Biochemist: The target is the bacterial acetyltransferase YpeA: MKIRPFQPADEAGVIALWQACGLTRPWNDPHRDIQRKLGEQPELFLVATGADGALLGSAMVGFDGHRGWVYYLAVSPDHRRMAIGRALMHEAERLLTERGCPKINLLVRSSNAEVVAFYRRLGYTQDDVISLGRRLIHDT

The starting binder is a nanobody, numbered sequentially along its chain: QLQLVESGGGLVQAGGSLRLSCTASGSTVVSGWFRQGPGKEREFVAYILSSSGSTYYADSVKGRFTISRDNAKNTLYLQMNSLKSEDTAVYYCAAATPRTGFRQVWGKGTRVTVSS

Computed backbone of the complex, before any changes:
């Protein structure tokens, strides 16, 4: 298993992986999300690949100068999901630590107990905050 | 392995229309079109998600091109209307599926030439 930056030739595979993991939403255009990320710290947009180039996972990582963020953590359902997810998060933590990032934030749907349990096994804890958002640009 | 075969390319006058087809050897979960013009890098044109039917377009073709699928035939279409000289390119079908380990697979391309 190799973890490397996303390359344009990965795009259809990454979007298919996101769809298989339930991460695509009708209000977000995955292509536009990828294009925005390629313009902003593209070396932190990670993919995990296996033998013969199979795509095993992705993680979209960013540092905003205050906190690190992880979006689009996706792992192929047919493989050792915990090991691949742990490896992606470990690489995200390494890259963000190199940049002086003191803390990683992420968001999980409250209904997704399995994903919450995964992050708790990695030492992540729930913050006492409310997440608020406002749409600025409509992708669709 | 998943194989993609494009067809429908040709010579067309500006303002004209052309319909491209891409037949896949099996089902796909994401499929789309890319193109490469003379001396340019390959660029995104459009794609469609199989589960939702959601479609997405490059800004340069939005409103002129329509992507669609026939799932029974494993065939992807690109209807190109109001063609311009800058649409001249080799058009590639691309797709991914769990069966390919989520790798992007390409067709060999079909040439579209738009004359003024």
């Amino acid at each position: 298993m190799k973890i490397r930056p996303f390359q344009p030739a990965d795009e259809a595979g990454v979007i298919a992986l996101w769809q298989a993991c339930g991460l695509t939403r009708p209000w977000n255009d995955p292509h536009r999300d990828i294009q925005r990320k390629l313009g902003e710290q593209p070396e932190l947009f990670l993919v995990a690949t296996g033998a013969d180039g199979a795509l095993l996972g992705s993680a979209m990582v960013g540092f905003d100068g205050h906190r690190g963020w992880v979006y689009y953590l996706a792992v192929s359902p047919d493989h050792r999901r915990m090991a691949i997810g742990r490896a992606l998060m470990h690489e995200a933590e390494r890259l963000l630590t190199e940049r002086g990032c003191p803390k990683i934030n992420l968001l999980v749907r409250s209904s997704n107990a399995e994903v919450v349990a995964f992050y708790r096994r990695l030492g992540y804890t729930q913050d006492d905050v409310i997440s608020l958002g406002r749409r600025l640009i409509h992708d669709t | 392995q998943l194989q993609l075969v494009e067809s429908g390319g040709g010579l067309v006058q500006a303002g004209g229309s052309l319909r491209l087809s891409c037949t896949a050897s099996g089902s796909t979960v994401v499929s789309g079109w890319f193109r490469q013009g003379p001396g340019k890098e390959r660029e995104f044109v459009a794609y469609i998600l199989s589960s939702s039917g959601s479609t997405y377009y490059a800004d340069s073709v939005k409103g002129r091109f329509t992507i669609s699928r026939d799932n029974a035939k494993n065939t992807l279409y690109l209807q190109m209307n109001s063609l311009k000289s800058e649409d001249t390119a080799v058009y590639y079908c691309a797709a991914a599926t769990p069966r390919t380990g989520f790798r992007q697979v390409w067709g060999k391309g079909t040439r579209v030439t738009v004359s003024s």

Structural biologist: All the structures and binding outcomes here are computed predictions, not measurements.

Biochemist: Is changing the binder's Pro98 to Arg bad news for binding?

Structural biologist: No, the prediction is good news. Proline has no steady contact with the target, whereas arginine lies against the target's loop residues Pro77 and Asp78 and forms a salt bridge with Asp78. That charge pairing probably helps, as may new contacts from binder Leu49 to target Gln19 and Thr24, and from binder Phe102 to target Pro77. This variant becomes the incumbent, the design to build on and compare against.

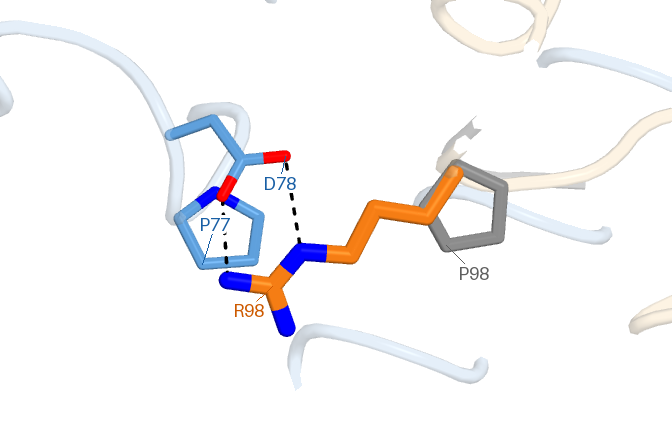
Binder Pro98 to Arg beside target Pro77 and Asp78, with the old side chain gray, the new one orange and target residues blue. In every panel, a dashed line is a polar contact in that particular model; a bond that most other predictions lack is treated as absent in the text.

Biochemist: Is the Tyr56 to Phe variant a stronger or weaker binder than the incumbent?

Structural biologist: Neither, it is predicted to be about on par. Both rings rest on the target's Asp29 and Pro30, which suggests that the hydroxyl adds little here. The incumbent keeps tyrosine.

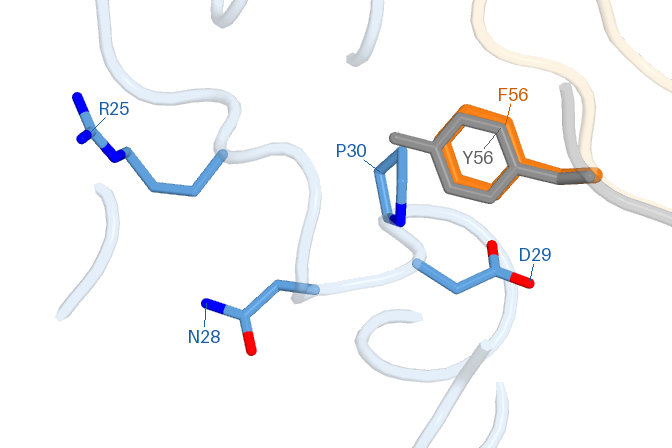
Binder Tyr56 to Phe near target Arg25, Asn28, Asp29 and Pro30.

Biochemist: Does Tyr56 to Lys make a weaker or stronger partner for the target?

Structural biologist: Weaker, it appears from the prediction. Lysine still touches the target's Asp29, but forms no salt bridge and loses Pro30. Binder Val29, Leu49 and Ser51 also lose contacts. A flat ring probably covers the target's proline better than a flexible, charged chain does, and tyrosine stays.

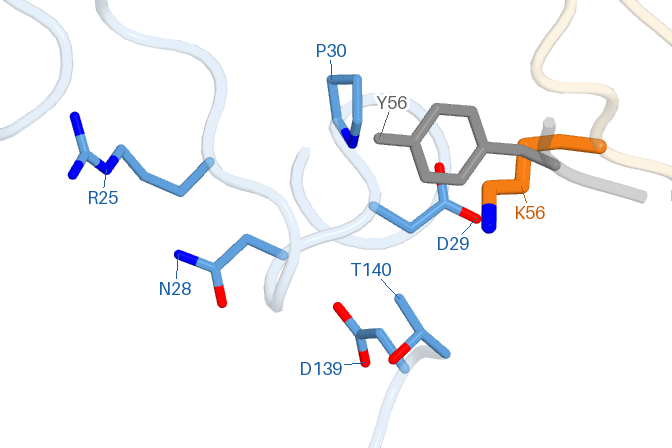
Binder Tyr56 to Lys near target Asp29, Pro30, Asp139 and Thr140.

Biochemist: In which direction do Tyr47 to Arg and Arg103 to His together shift affinity?

Structural biologist: Downward; predicted affinity drops sharply. In the incumbent, Tyr47 sits against target Glu11, Ile15 and His31, while binder Arg103 lies along the target's Asp52 to Ala54 loop, with a salt bridge to Asp52 and a hydrogen bond to its backbone. The variant cannot be placed reliably on the target, so there are no new contacts to interpret and neither change can be blamed alone. Both are dropped.

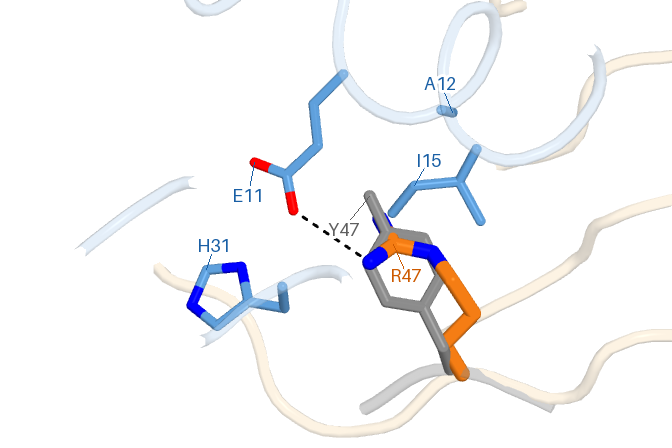
Binder Tyr47 to Arg with target Glu11, Ala12, Ile15 and His31.

Biochemist: How would you classify Arg103 to Asn alone: enhancing, neutral or detrimental?

Structural biologist: Detrimental to predicted affinity. Asparagine makes hydrogen bonds to the backbone of target Gly53 and Leu55, but gives up arginine's interactions with target Asp52. The short, neutral side chain seems not to replace what the long, charged one provides, so arginine remains.

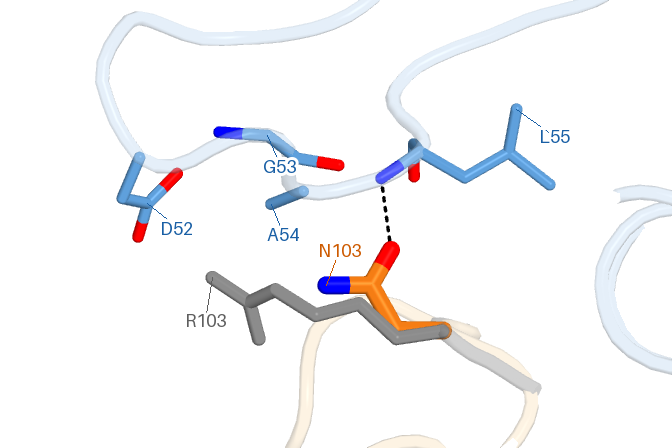
Binder Arg103 to Asn beside target Asp52, Gly53, Ala54 and Leu55.

Biochemist: With Phe102 to Trp, would the binder hold the target more firmly?

Structural biologist: No, about as firmly, by the prediction. Phenylalanine occupies a largely hydrophobic patch formed by the target's helical Gly13, Ala16, Leu17 and Ala20 and its loop residues Leu55 and Pro77. Tryptophan keeps most of these, losing Gly13 and adding a hydrogen bond to target Ser76, while some contacts elsewhere slip. The larger ring seems tolerated without net benefit, and phenylalanine stays.

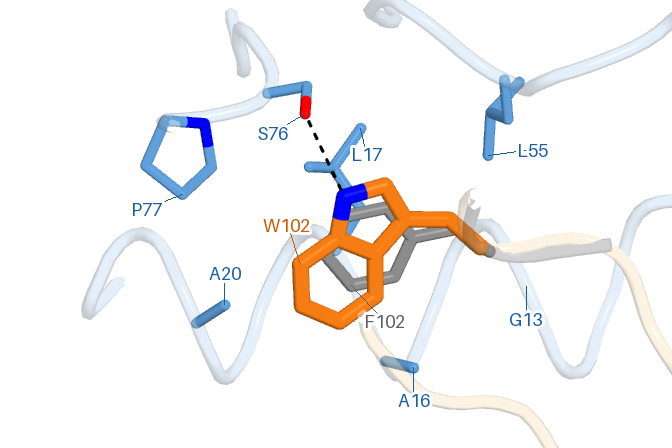
Binder Phe102 to Trp among target Gly13, Ala16, Leu17, Ala20, Leu55, Ser76 and Pro77.

Biochemist: Is Tyr47 to Val with Gly101 to Pro bad news for binding?

Structural biologist: Yes, very bad news in the prediction, which finds no dependable binding arrangement. Binder Gly101 normally shares a backbone hydrogen bond with target Leu55. Proline restricts the backbone and lacks an amide hydrogen, so it could disrupt that pairing, while valine lacks tyrosine's reach. Either or both could be responsible, and neither is kept.

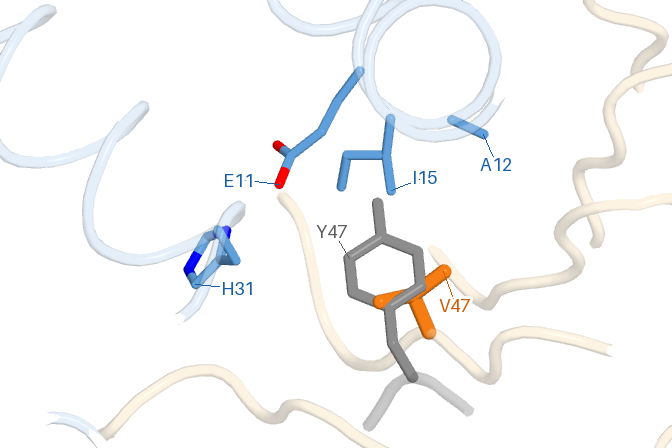
Binder Tyr47 to Val with target Glu11, Ala12, Ile15 and His31.

Biochemist: Is the Gln104 to Met variant stronger or weaker than the incumbent?

Structural biologist: Weaker, as modelled. Both side chains touch target Ala12, but only glutamine makes a hydrogen bond to its backbone. Binder Val29, Val30 and Leu49 lose contacts too. The amide may help position the binder on this helix in a way that similar bulk cannot, and glutamine is retained.

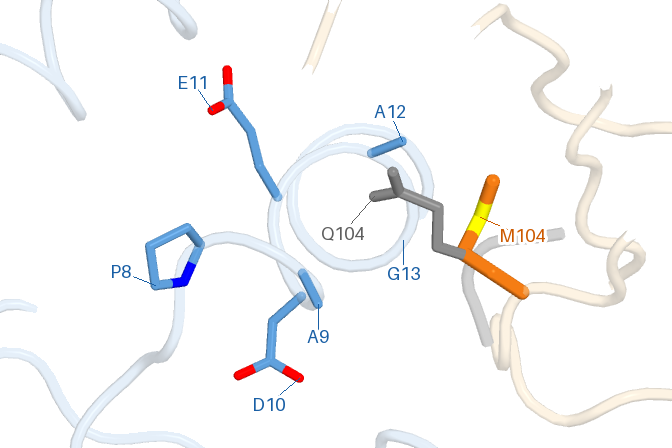
Binder Gln104 to Met beside the target stretch from Pro8 to Gly13.

Biochemist: Does Tyr47 to Gln with Phe102 to Met give a weaker or stronger partner?

Structural biologist: Much weaker, the prediction suggests. Glutamine only grazes target Ile15, Pro30 and His31, and methionine keeps just Ala16 and Leu55 of the target's hydrophobic patch. Binder Arg98 also loses its packing against target Asp78. Removing two broad aromatic surfaces probably explains the drop, though their shares cannot be separated. The incumbent stands.

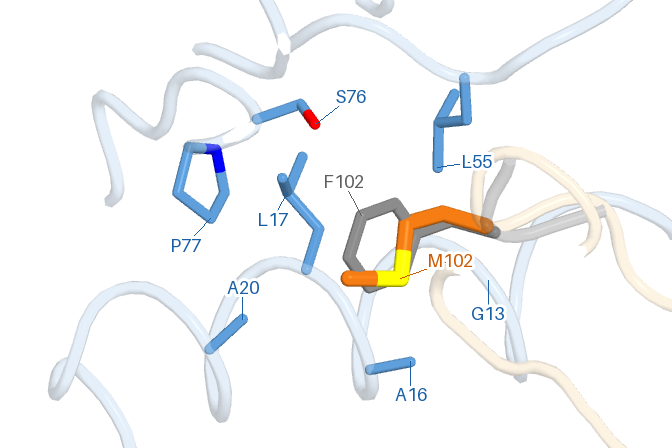
Binder Phe102 to Met among target Gly13, Ala16, Leu17, Ala20, Leu55 and Pro77.

Biochemist: Predict the direction in which Val29 to Leu shifts affinity.

Structural biologist: Upward; affinity is expected to rise. Like valine, leucine touches target Ala16 and makes a hydrogen bond from its own backbone to target Gln19. It no longer packs against Gln19, but binder Ser50 gains a backbone hydrogen bond to that residue. Leucine may let the binder settle better on the helix, although the contacts explain this only partly. Leu29 joins Arg98 in the incumbent.

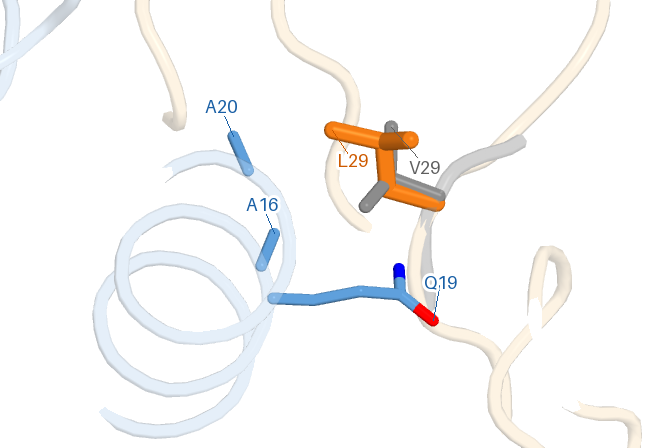
Binder Val29 to Leu beside target Ala16, Gln19 and Ala20.

Biochemist: Is Ser52 to His with Arg103 to Ala enhancing, neutral or detrimental?

Structural biologist: Neutral for computed affinity. Alanine loses the salt bridge and hydrogen bond to target Asp52 and hardly reaches Gly53. Meanwhile, binder Ser52, which only brushes target Gln19, becomes a histidine resting on target Pro26, and binder Tyr56 gains a hydrogen bond to that proline's backbone. Gains on one loop may offset losses on the other, but neither change is seen alone, and neither is carried forward.

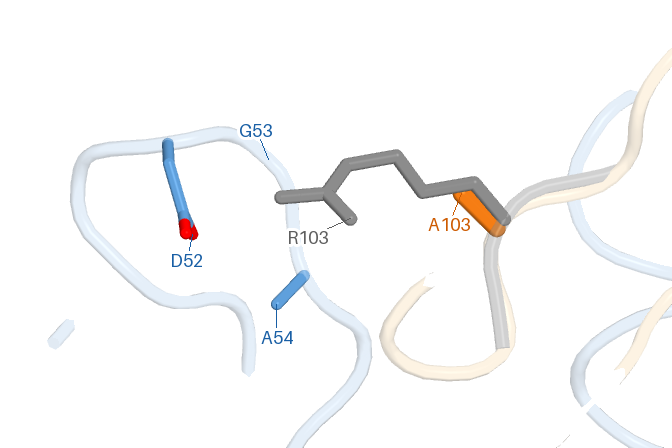
Binder Arg103 to Ala beside target Asp52, Gly53 and Ala54.

Biochemist: Would Tyr47 to Trp with Arg103 to Leu give a firmer hold?

Structural biologist: No, the predicted hold is far less firm, and no trustworthy complex emerges. The incumbent's Tyr47 now makes a hydrogen bond to target Glu11 as well as packing there. Tryptophan may fit that site poorly, and leucine cannot form a salt bridge with target Asp52, but these are inferences from the old contacts. Both changes are set aside.

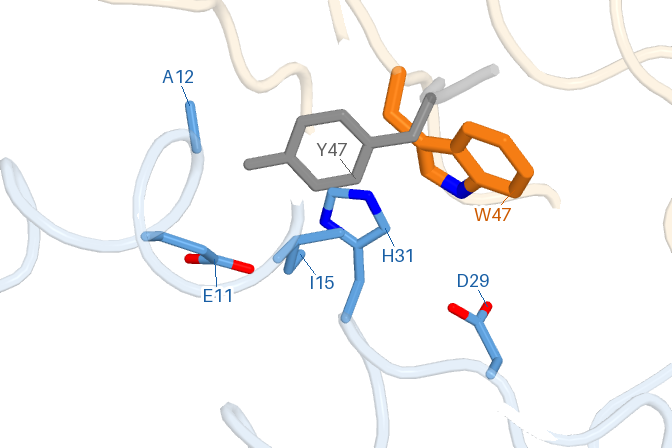
Binder Tyr47 to Trp with target Glu11, Ala12, Ile15, Asp29 and His31.

Biochemist: Is Phe102 to Leu bad news for the binder?

Structural biologist: Yes, predicted binding is much worse. Leucine retains target Gly13, Leu17 and Leu55 but loses Ala16, Ala20, Ser76 and Pro77, and binder Arg98 stops packing against target Asp78. Since tryptophan is tolerated, this patch seems to need the breadth of an aromatic ring as well as its hydrophobicity. Phenylalanine stays.

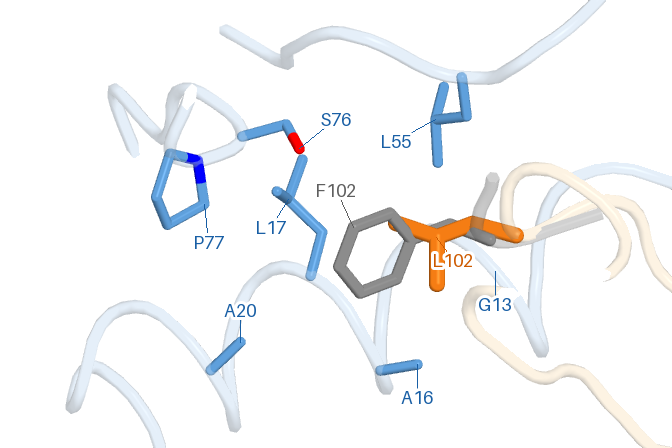
Binder Phe102 to Leu among target Gly13, Ala16, Leu17, Ala20, Leu55, Ser76 and Pro77.

Biochemist: Is the Gly101 to Tyr variant a stronger or weaker binder than the incumbent?

Structural biologist: Weaker, according to the prediction. The backbone hydrogen bond with target Leu55 survives, and the ring adds contacts with target Ala54 and His79. However, binder Arg103 loses its salt bridge and hydrogen bond to target Asp52. The added bulk may cost more nearby than it gains directly, so glycine remains.

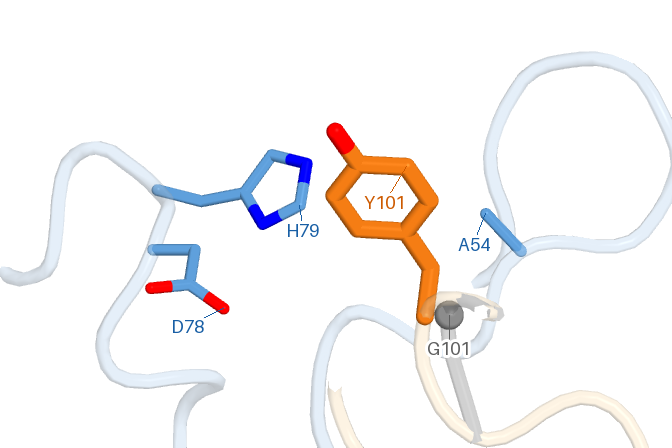
Binder Gly101 to Tyr near target Ala54, Asp78 and His79.

Biochemist: Does Thr100 to Glu make a weaker or stronger partner?

Structural biologist: Apparently neither, as modelled. Neither side chain makes a lasting contact with the target, so the new charge probably has little to act on. The incumbent is unchanged.

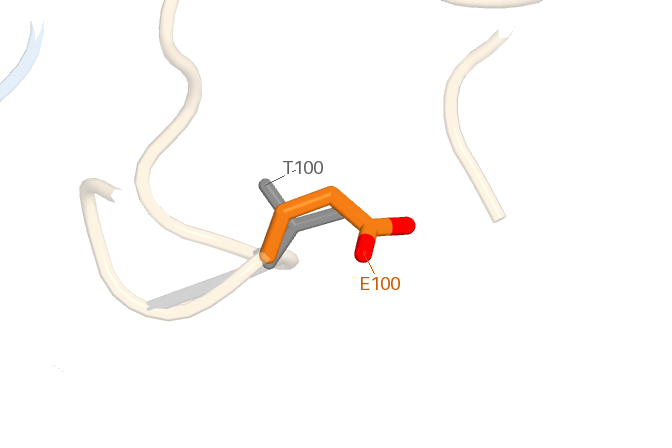
Binder Thr100 to Glu, with no target residue close enough to be drawn.

Biochemist: Which way do Val30 to Thr and Thr97 to Ser together move affinity?

Structural biologist: Upward; predicted affinity rises greatly. Binder Val30 rests on target Ile15 and Ala16. Threonine has a similar shape and keeps those contacts, while adding packing on target Ala12 and hydrogen bonds to the target's Gln19 and the backbone of Ala12 and Ala16. Binder Tyr56 also gains a hydrogen bond to the backbone of target Pro26. Binder position 97 has no steady contact before or after, so the new hydroxyl at position 30 is a plausible explanation, but no variant isolates it. Both changes enter the incumbent.

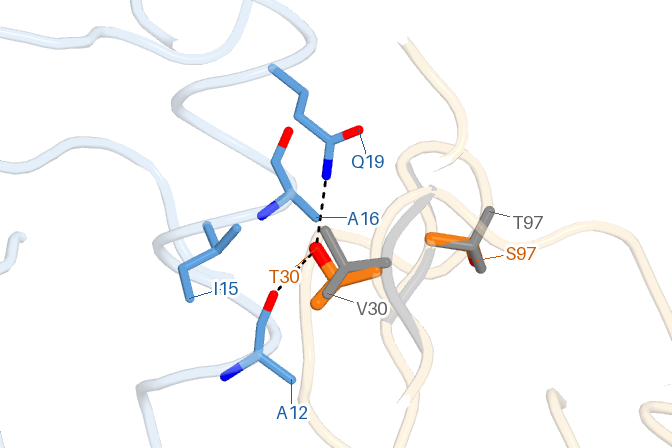
Binder Val30 to Thr and Thr97 to Ser, with target Ala12, Ile15, Ala16 and Gln19.

Biochemist: Classify Leu29 to Arg: enhancing, neutral or detrimental?

Structural biologist: Strongly detrimental to predicted affinity. Arginine keeps the contact with target Ala16 and the backbone hydrogen bond to target Gln19, and even adds packing against Gln19 and Ala20. The contacts therefore do not explain the loss. One possibility is the cost of drawing a charge out of water onto a largely nonpolar helix face. Leucine is kept.

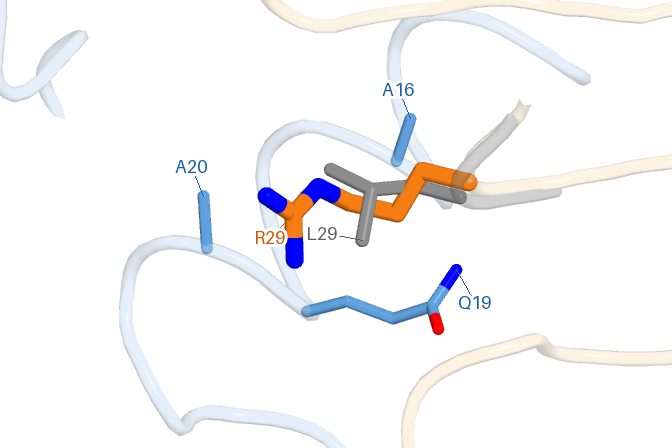
Binder Leu29 to Arg beside target Ala16, Gln19 and Ala20.

Biochemist: Which design comes out best overall?

Structural biologist: The one carrying Val29 to Leu, Val30 to Thr, Thr97 to Ser and Pro98 to Arg. It is predicted to bind far better than the start, with a confidently modelled interface. Its sequence is: QLQLVESGGGLVQAGGSLRLSCTASGSTLTSGWFRQGPGKEREFVAYILSSSGSTYYADSVKGRFTISRDNAKNTLYLQMNSLKSEDTAVYYCAAASRRTGFRQVWGKGTRVTVSS

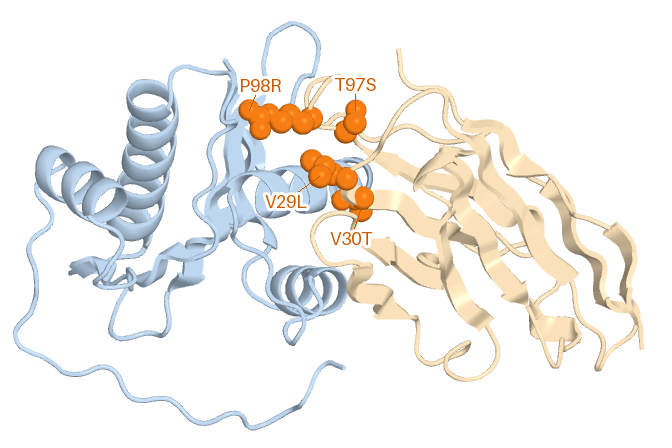
The whole final complex, with the target pale blue, the binder pale orange and the side chains that differ from the start as orange spheres.

Biochemist: So what does this target want from a binder?

Structural biologist: The predictions favor a broad aromatic ring at binder position 102, spanning the patch around target Leu17 and Leu55. Along the target helix from Ala12 to Gln19, they favor the binder's nonpolar Leu29, the hydrogen-bonding amide of Gln104, and the small, polar Thr30, seen only together with Ser97.

At the target's loops, they favor binder Arg98 opposite target Asp78, a compact Gly101 pairing with the backbone of target Leu55, and an aromatic ring at binder position 56 over target Asp29 and the adjoining Pro30. Binder Arg103 suits target Asp52, although alanine is tolerated alongside binder His52. Binder Tyr47 looks worth keeping, with the caution that every replacement comes with a second change.

They disfavor smaller, nonaromatic side chains at binder position 102, arginine at 29, lysine at 56, asparagine at 103, methionine at 104 and a bulky ring at 101. Extra contacts alone do not ensure better predicted binding: a side chain also needs to suit the local chemistry and leave its neighbours' interactions intact.